# Side-chain substitutions in a nanobody against a Paracoccaceae LTD domain protein

The target was an LTD domain-containing protein from the bacterial family Paracoccaceae, and its sequence here may represent a single domain. The site combined loops with short stretches of helix and strand, offering both hydrophobic and polar side chains.

Target sequence: MATTAYSLVEDWIAQNRYTASGDTDIILSNTGARIVTWSLTDTNAKPQITVKQGHPVLPFQSRAMRLKDGERIWLAGENATASLGV

The binder was a 123-residue nanobody (VHH), which started as: QVQLVESGGGVVQPGRSLRLSCAASGFTDSFIIMGWYRQAPGKQRELVASIDSDNGETNYADSVKGRFTISRDNSKNTMYLQMNSLKPEDTAVYYCARMGISSDSYEWVSAYWGQGTQVTVSS

The predicted pose of the binder on its target:
């Protein structure tokens, strides 16, 4: 299992985007005291919602999810940190 | 302006009980998840219990299930953590946290944290 750490900002940026290669199980972990938000897209275009309208991962919590081949997960949050286990 | 104040910590013997309180002031959010976290020296802060103010849904760490109860009094804007059957491994600084959704924009706001209250369980 590979784990990637992210230092997040208050914007959907490509640096904090992961693209699934094949159907992929992931574990998204909020590793800090700030709220992490995430959103999914089928392309490299930014999500159409604001960062604060994304789905939350509360401080120090994790969630498991399955990404479809080619799906992008975008991570954001002002001064937040996250890790993604693939 | 916004403030969370924890109280109720202390030094107790194993098997005893404590009740923590978290008084919230200055918040205007509509949808609120509140939680108790704890951090022992040298360890990562962990969620102990959370409560959704809309539907009353609660969540507990496995290590505290059956011993701890989170509750909320909306009329006092206060959250409680009843801690029964305390064990030495419950020793930590306990933090109150509040996460809400702005009613105007339906956006998650930053988490707010109290200063913490020390709980020490020793024989």
């Amino acid at each position: 299992m590979a784990t990637t750490a992210y230092s997040l900002v208050e914007d959907w940026i490509a640096q904090n985007r992961y693209t699934a290669s094949g159907d992929t199980d992931i574990i998204l972990s909020n590793t800090g005291a700030r709220i992490v938000t995430w959103s999914l897209t089928d392309t490299n275009a930014k999500p159409q919602i604001t960062v604060k309208q994304g789905h939350p991962v509360l401080p120090f919590q994790s969630r498991a999810m399955r990404l479809k081949d080619g799906e992008r997960i975008w991570l954001a949050g002002e001064n937040a940190t996250a890790s993604l286990g693939v | 302006q916004v403030q969370l104040v924890e109280s109720g910590g202390g030094v107790v013997q194993p098997g005893r009980s404590l009740r923590l309180s978290c008084a919230a002031s200055g918040f205007t959010d509509s949808f609120i998840i509140m939680g108790w976290y704890r951090q022992a020296p040298g360890k990562q802060r962990e969620l102990v219990a959370s409560i959704d103010s809309d539907n009353g849904e609660t969540n507990y760490a496995d290590s505290v299930k059956g011993r701890f109860t989170i509750s909320r009094d909306n009329s006092k804007n206060t959250m409680y953590l009843q801690m029964n059957s305390l064990k030495p491994e419950d020793t930590a600084v306990y933090y109150c946290a509040r996460m809400g959704i702005s009613s105007d924009s339906y956006e998650w706001v930053s988490a707010y944290w109290g200063q913490g209250t020390q709980v020490t369980v020793s024989s």

Numbering is sequential along each chain and does not follow an antibody scheme. On the target, A33, I35, P56, L58, P59 and F60 formed the hydrophobic part of the site, while T50, K52 and Q53 formed a polar patch.

In the starting design, the nanobody's framework residues Y37 and W113 lay against target P59 and F60, and hydrogen bonded to the backbone of P59 and A33, respectively. Framework Q44 and R45 also met F60, L47 met target Q61, and the binder's I33, in the CDR1 loop, rested on target L58. From the CDR3 loop, M99 and W108 reached the hydrophobic surface and E107 faced the polar patch.

Every structure and outcome described here was computed, and none was measured. Each variant was made from the best design so far, the incumbent, and compared with it. All substitutions were in the nanobody.

Variant 1. M99D, Y106F and W108F together made predicted binding much weaker. M99 had nestled against target I35, L58 and P59, W108 had covered target P56, and Y106 had only grazed target Q53. The variant could not be placed reliably, so its contacts were unknown. A charged aspartate among hydrophobic side chains was a plausible liability, as was a smaller ring at 108, but their effects could not be separated.

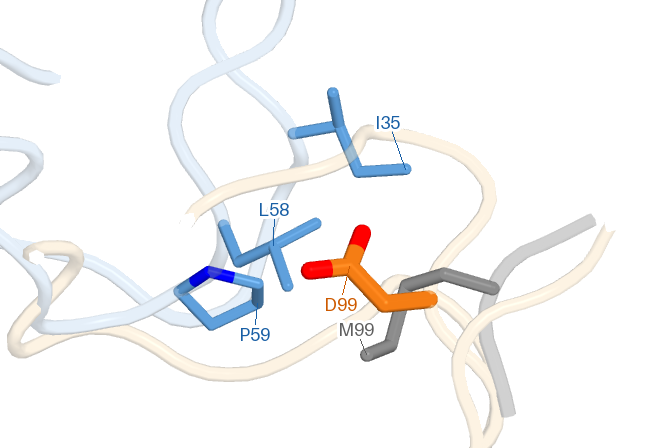
M99D laid onto the earlier design's pose, with the old side chain gray, the new one orange, and target I35, L58 and P59 blue. Only one of the repeated predictions is pictured each time, with dashes for its possible hydrogen bonds; the text goes by what most predictions agree on, which may be fewer bonds.

Variant 2. With E107W, predicted affinity fell. The glutamate had hydrogen bonded to target T50 while lying along K52 and Q53, and no dependable arrangement emerged for the tryptophan. A bulky indole probably suited this polar patch less well than a flexible carboxylate, which can accept hydrogen bonds and complement a nearby lysine.

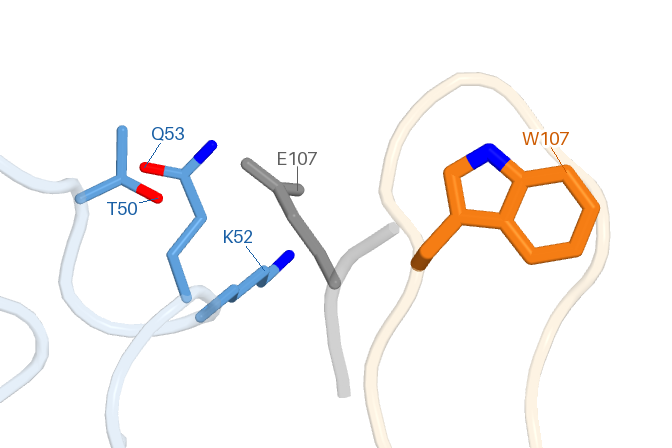
E107W with target T50, K52 and Q53.

Variant 3. Combining S105I, W108P and V109L lowered predicted affinity sharply. S105 and V109 had made only glancing contact with target Q53 and I35, respectively, whereas W108 had both covered P56 and shared a main-chain hydrogen bond with target K52. The new complex was uncertain. Proline was the likeliest cause, since it removes the aromatic surface and restricts the backbone, though it was not tested alone.

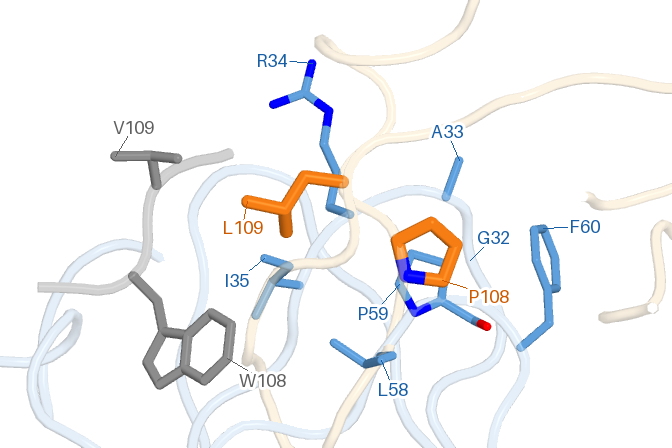
V109L and W108P laid onto the earlier design's pose, with target residues including A33, I35, L58 and P59.

Variant 4. W108V alone left predicted binding far weaker. The nanobody no longer had a well-defined position on the target. Valine is hydrophobic, but it is short and branches close to the backbone, so it probably could not replace the broad face that tryptophan had presented to target P56. The main-chain bond to target K52 may also have depended on that ring to hold the loop in place.

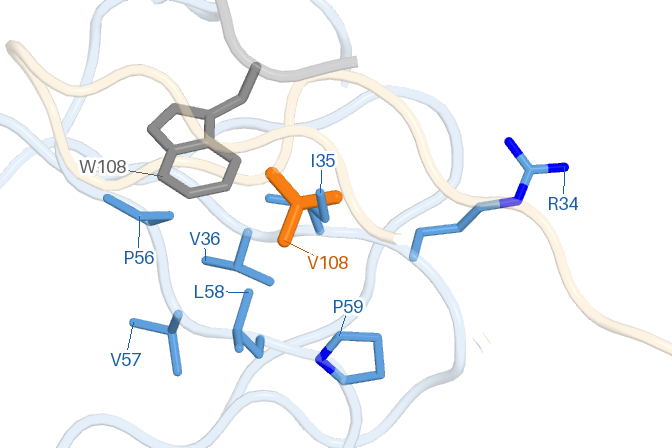
W108V laid onto the earlier design's pose, with target residues including I35, P56 and L58.

Variant 5. E107Y, W108V and V109I produced a large fall in predicted affinity. The glutamate that had bonded to target T50 and the ring that had covered target P56 were both gone, and no trustworthy contacts could be assigned. W108V had already been enough for a large loss, and extra bulk on either side did not rescue it.

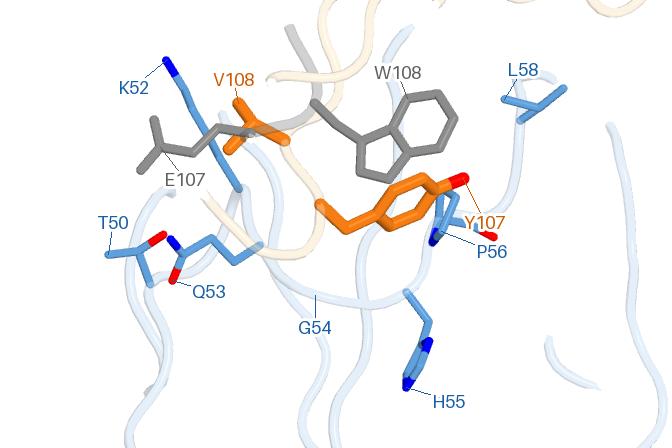
E107Y and W108V laid onto the earlier design's pose, with target residues including T50, K52, Q53 and P56.

Variant 6. Y106H and S110G made predicted binding much stronger, and this variant became the incumbent. Direct contacts changed little: H106 brushed target K52 as well as Q53, and G110, like the serine, only skimmed target I35. The gains appeared nearby, where binder S105 formed a backbone hydrogen bond to Q53 and W108 gained contact with I35. Glycine permits backbone angles that other residues disfavor and may have let CDR3 settle closer, although neither substitution was tested alone.

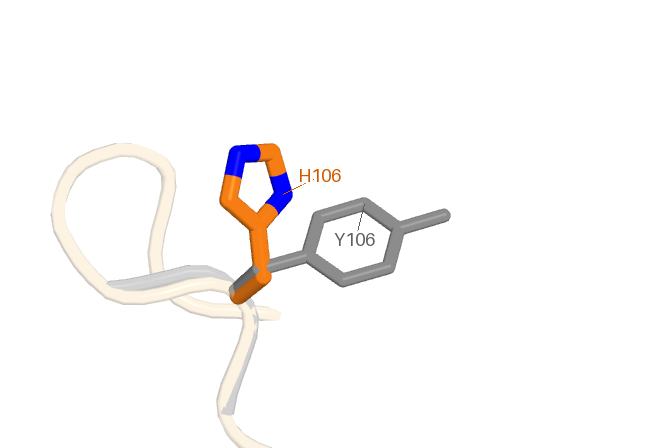
Y106H, with no target residue close enough to be drawn.

Variant 7. After W108L, predicted affinity dropped steeply. In the incumbent, the tryptophan spanned target I35 and P56, but with leucine the binding geometry was unresolved. Like valine, leucine kept the position hydrophobic, which suggested that the size and flat shape of the indole mattered too.

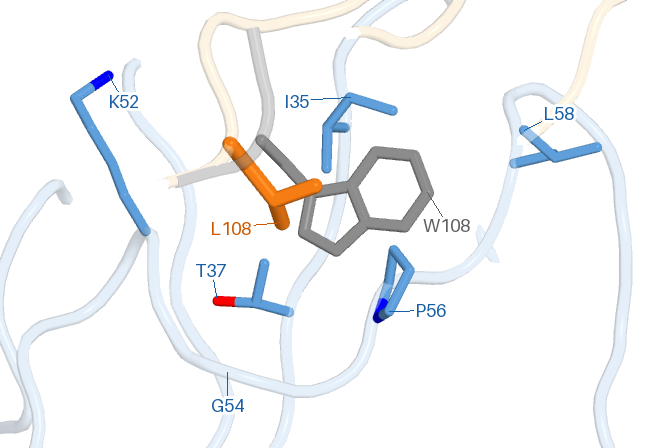
W108L with target residues including I35, K52, P56 and L58.

Variant 8. Predicted binding was far weaker with M99I, E107I and W108S. All three of CDR3's main contact side chains changed at once, and no convincing complex resulted. Isoleucine at 107 could not reproduce the side-chain hydrogen bond to target T50, and serine offered little surface to target I35 and P56. Branching at 99 may have fitted poorly too, but the other changes obscured its effect.

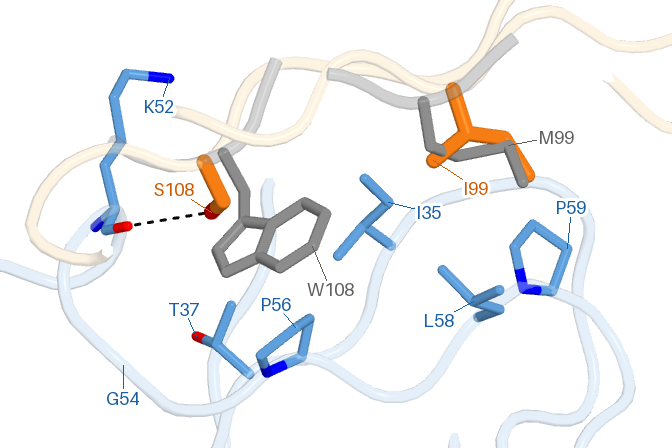
M99I and W108S with target residues including I35, P56, L58 and P59.

Variant 9. A111I caused predicted affinity to fall a long way. The alanine had sat at the edge of contact with target A33, I35 and P59. Isoleucine pressed directly against P59, while binder M99 lost its own contact with that proline. The larger side chain seemed to have crowded out a neighbor, gaining one contact at the expense of a better arrangement.

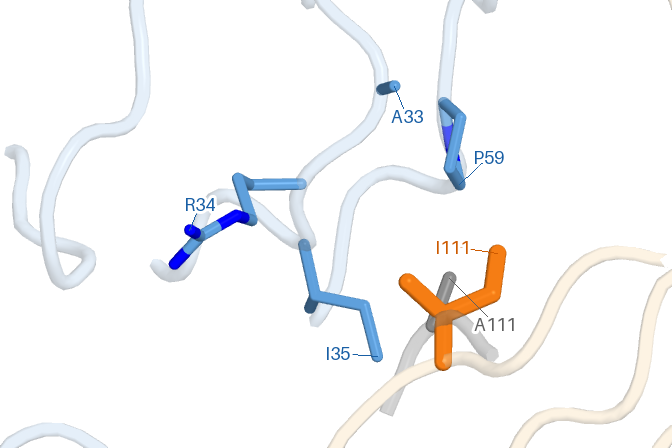
A111I with target A33, R34, I35 and P59.

Variant 10. I32Y, H106Y and E107R gave much weaker predicted binding. I32 had made no lasting contact and H106 only light ones, while E107 had engaged target T50, K52 and Q53. The variant's placement was uncertain, but the charge reversal was the natural suspect, because arginine would bring a positive charge alongside K52.

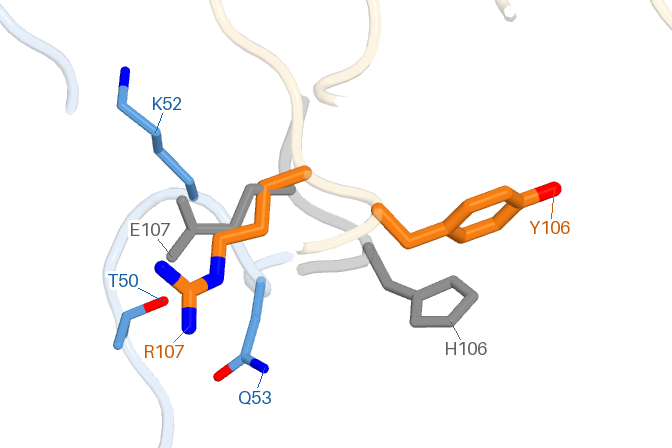
E107R and H106Y with target T50, K52 and Q53.

Variant 11. Predicted affinity fell heavily with S30D, M99F and E107R. S30 had no regular partner on the target, and the variant's own contacts could not be established. Besides the possible repulsion between R107 and target K52, a rigid phenyl ring may have struggled to follow target I35, L58 and P59 as flexible methionine had. Neither explanation was tested separately.

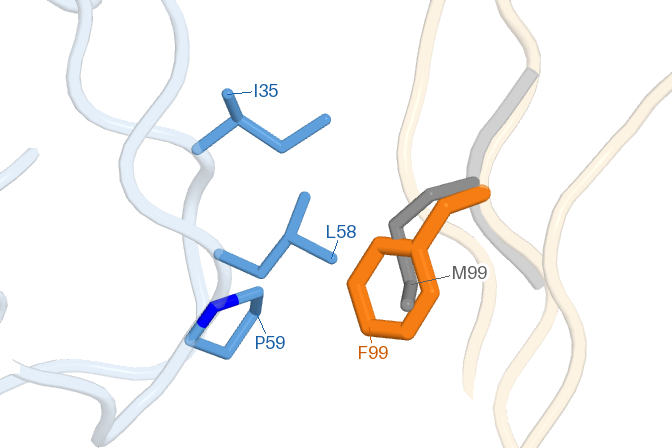
M99F laid onto the earlier design's pose, with target I35, L58 and P59.

Variant 12. H106I, V109I and G110I weakened predicted binding greatly. The old residues had been marginal at the interface, H106 near target K52 and Q53 and the other two near target I35, yet the variant found no reliable fit. Loop shape was therefore a likelier explanation than lost contacts. Replacing glycine with a branched residue, in particular, would have narrowed the conformations open to CDR3.

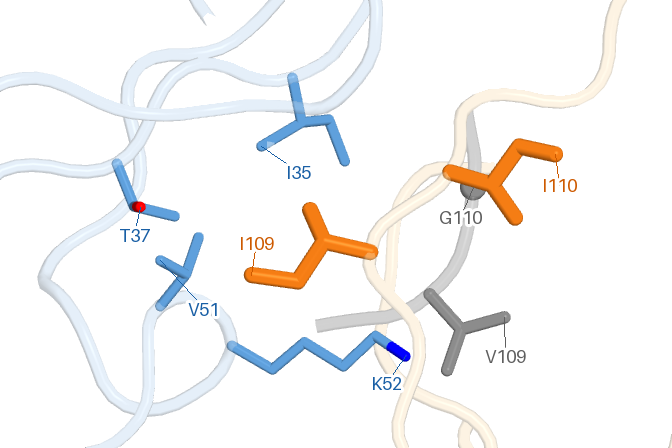
V109I and G110I with target I35, T37, V51 and K52.

Variant 13. With H106Y and V109L, predicted binding was weaker. Tyrosine kept the histidine's faint contact with target K52 and Q53, while leucine lost the valine's slight touch on target I35. These small differences did not clearly explain the decline.

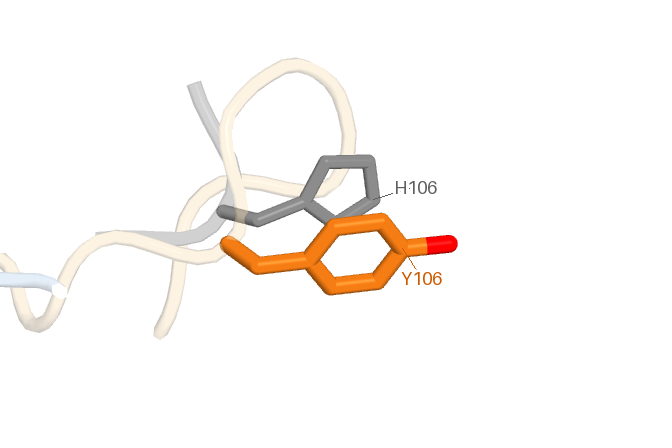
H106Y, with no target residue near enough to appear.

Variant 14. Pairing H106Y with W108L sent predicted affinity far lower. The ring that had bridged target I35 and P56 was missing, and the complex was poorly defined. This matched the result for W108L alone, so tyrosine at 106 evidently could not stand in for the aromatic residue at 108.

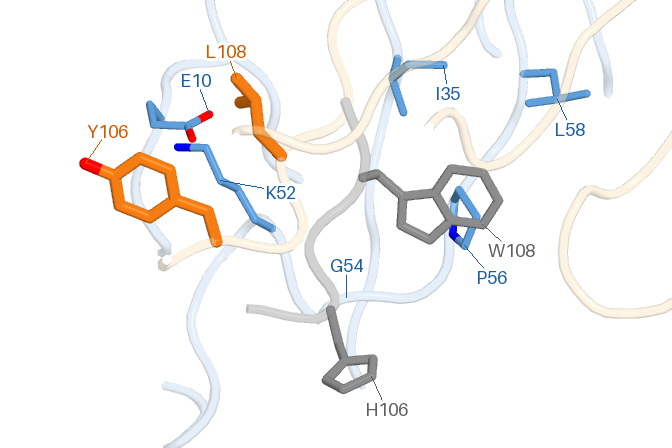
W108L and H106Y with target residues including I35, K52, P56 and L58.

Variant 15. I32Y, H106Y and V109L raised predicted affinity, and all three were carried into the new incumbent. Neither Y32 nor L109 held a steady contact, and Y106 only grazed target K52 and Q53, but binder W108 now reached target L58 as well. The sole difference from variant 13 was I32Y, which therefore turned a loss into a gain in this background. It presumably acted indirectly, perhaps by influencing how CDR1 supported CDR3.

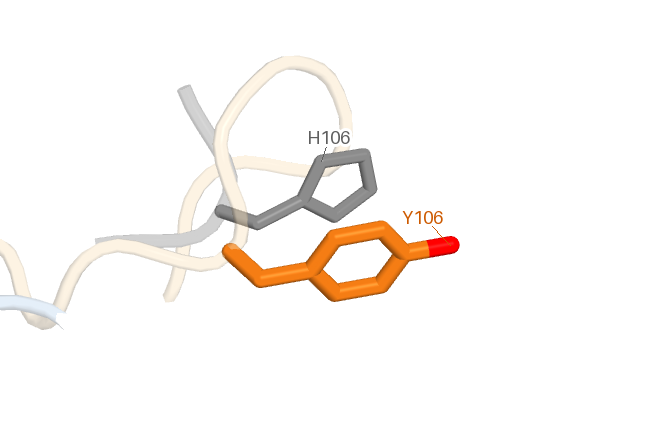
H106Y, with no target residue within drawing distance.

Variant 16. Y106W left predicted binding about the same, so the incumbent kept its tyrosine. Both rings made only fleeting contact with target K52 and Q53. The position appeared to have room for a larger aromatic group but little target surface for it to cover.

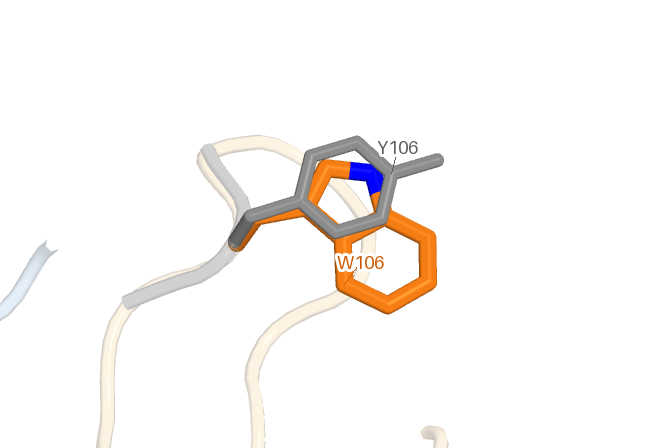
Y106W, with no target residue close enough to be shown.

Variant 17. With S102D, predicted affinity rose, and the variant took over as incumbent. Neither serine nor aspartate had a persistent contact with the target, so the contacts did not explain the gain. An effect on loop conformation or a longer-range electrostatic attraction was possible.

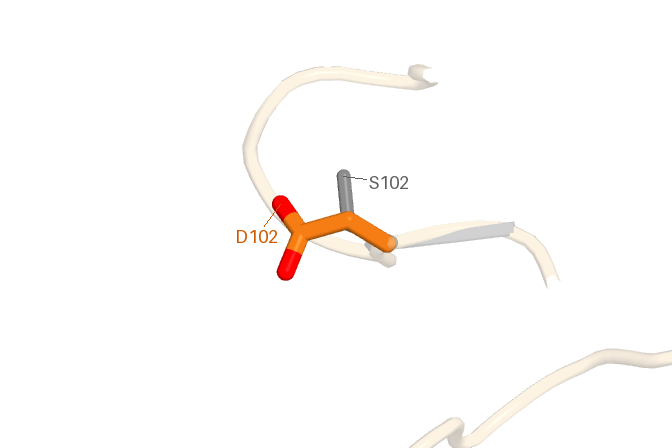
S102D, with no target residue near enough to be drawn.

Variant 18. A111E made predicted binding much weaker. Where alanine had lightly touched target A33, I35 and P59, glutamate lay against target R34 and I35 and hydrogen bonded to the backbone of I35. Those contacts may not have repaid the cost of drawing a carboxylate out of water beside a hydrophobic surface. Since isoleucine had also fared badly here, limited room was the simplest shared explanation.

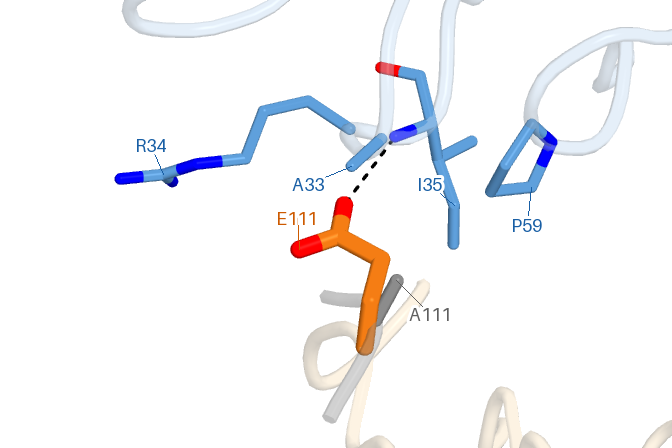
A111E with target A33, R34, I35 and P59.

The best design overall was variant 17, with a confidently modelled interface and much stronger predicted binding than the start. It carried I32Y, S102D, V109L and S110G, while position 106 had returned to its original tyrosine.

Final sequence: QVQLVESGGGVVQPGRSLRLSCAASGFTDSFYIMGWYRQAPGKQRELVASIDSDNGETNYADSVKGRFTISRDNSKNTMYLQMNSLKPEDTAVYYCARMGIDSDSYEWLGAYWGQGTQVTVSS

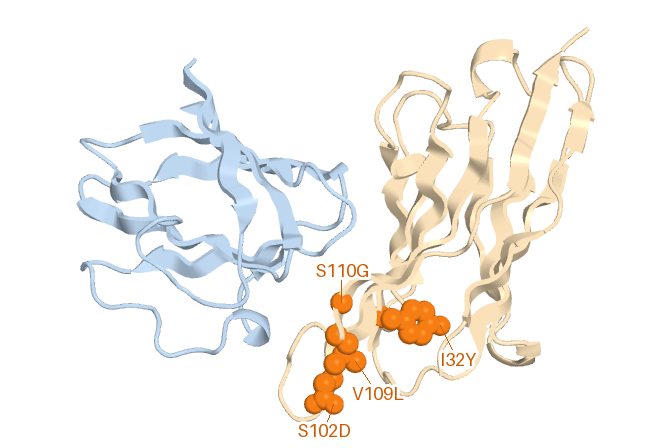
The whole final complex, with the target pale blue, the binder pale orange and the side chains that differ from the start as orange spheres.

Against this target, the predictions favored a binder that covered the hydrophobic surface and secured it with hydrogen bonds. In the framework, the aromatic Y37 and W113 did both around target P59 and F60, supported by Q44, R45, L47 and the CDR1 residue I33, although none of these was varied. In CDR3, the clearest preference was for tryptophan at 108, spread across target I35, P56 and L58 with its backbone bonded to K52. Glutamate at 107 suited target T50, K52 and Q53, and the backbone of binder S105 added a bond to Q53. A flexible, hydrophobic methionine appeared to suit 99, though it was only ever replaced alongside other residues.

Around those contacts, the predictions favored a small alanine at 111, tyrosine at 32, aspartate at 102 and, less certainly, glycine at 110, while 106 accepted more than one aromatic ring. They argued against smaller side chains at 108, bulky or positively charged ones at 107, and larger ones at 111, even when the extra atoms made new contacts with the target.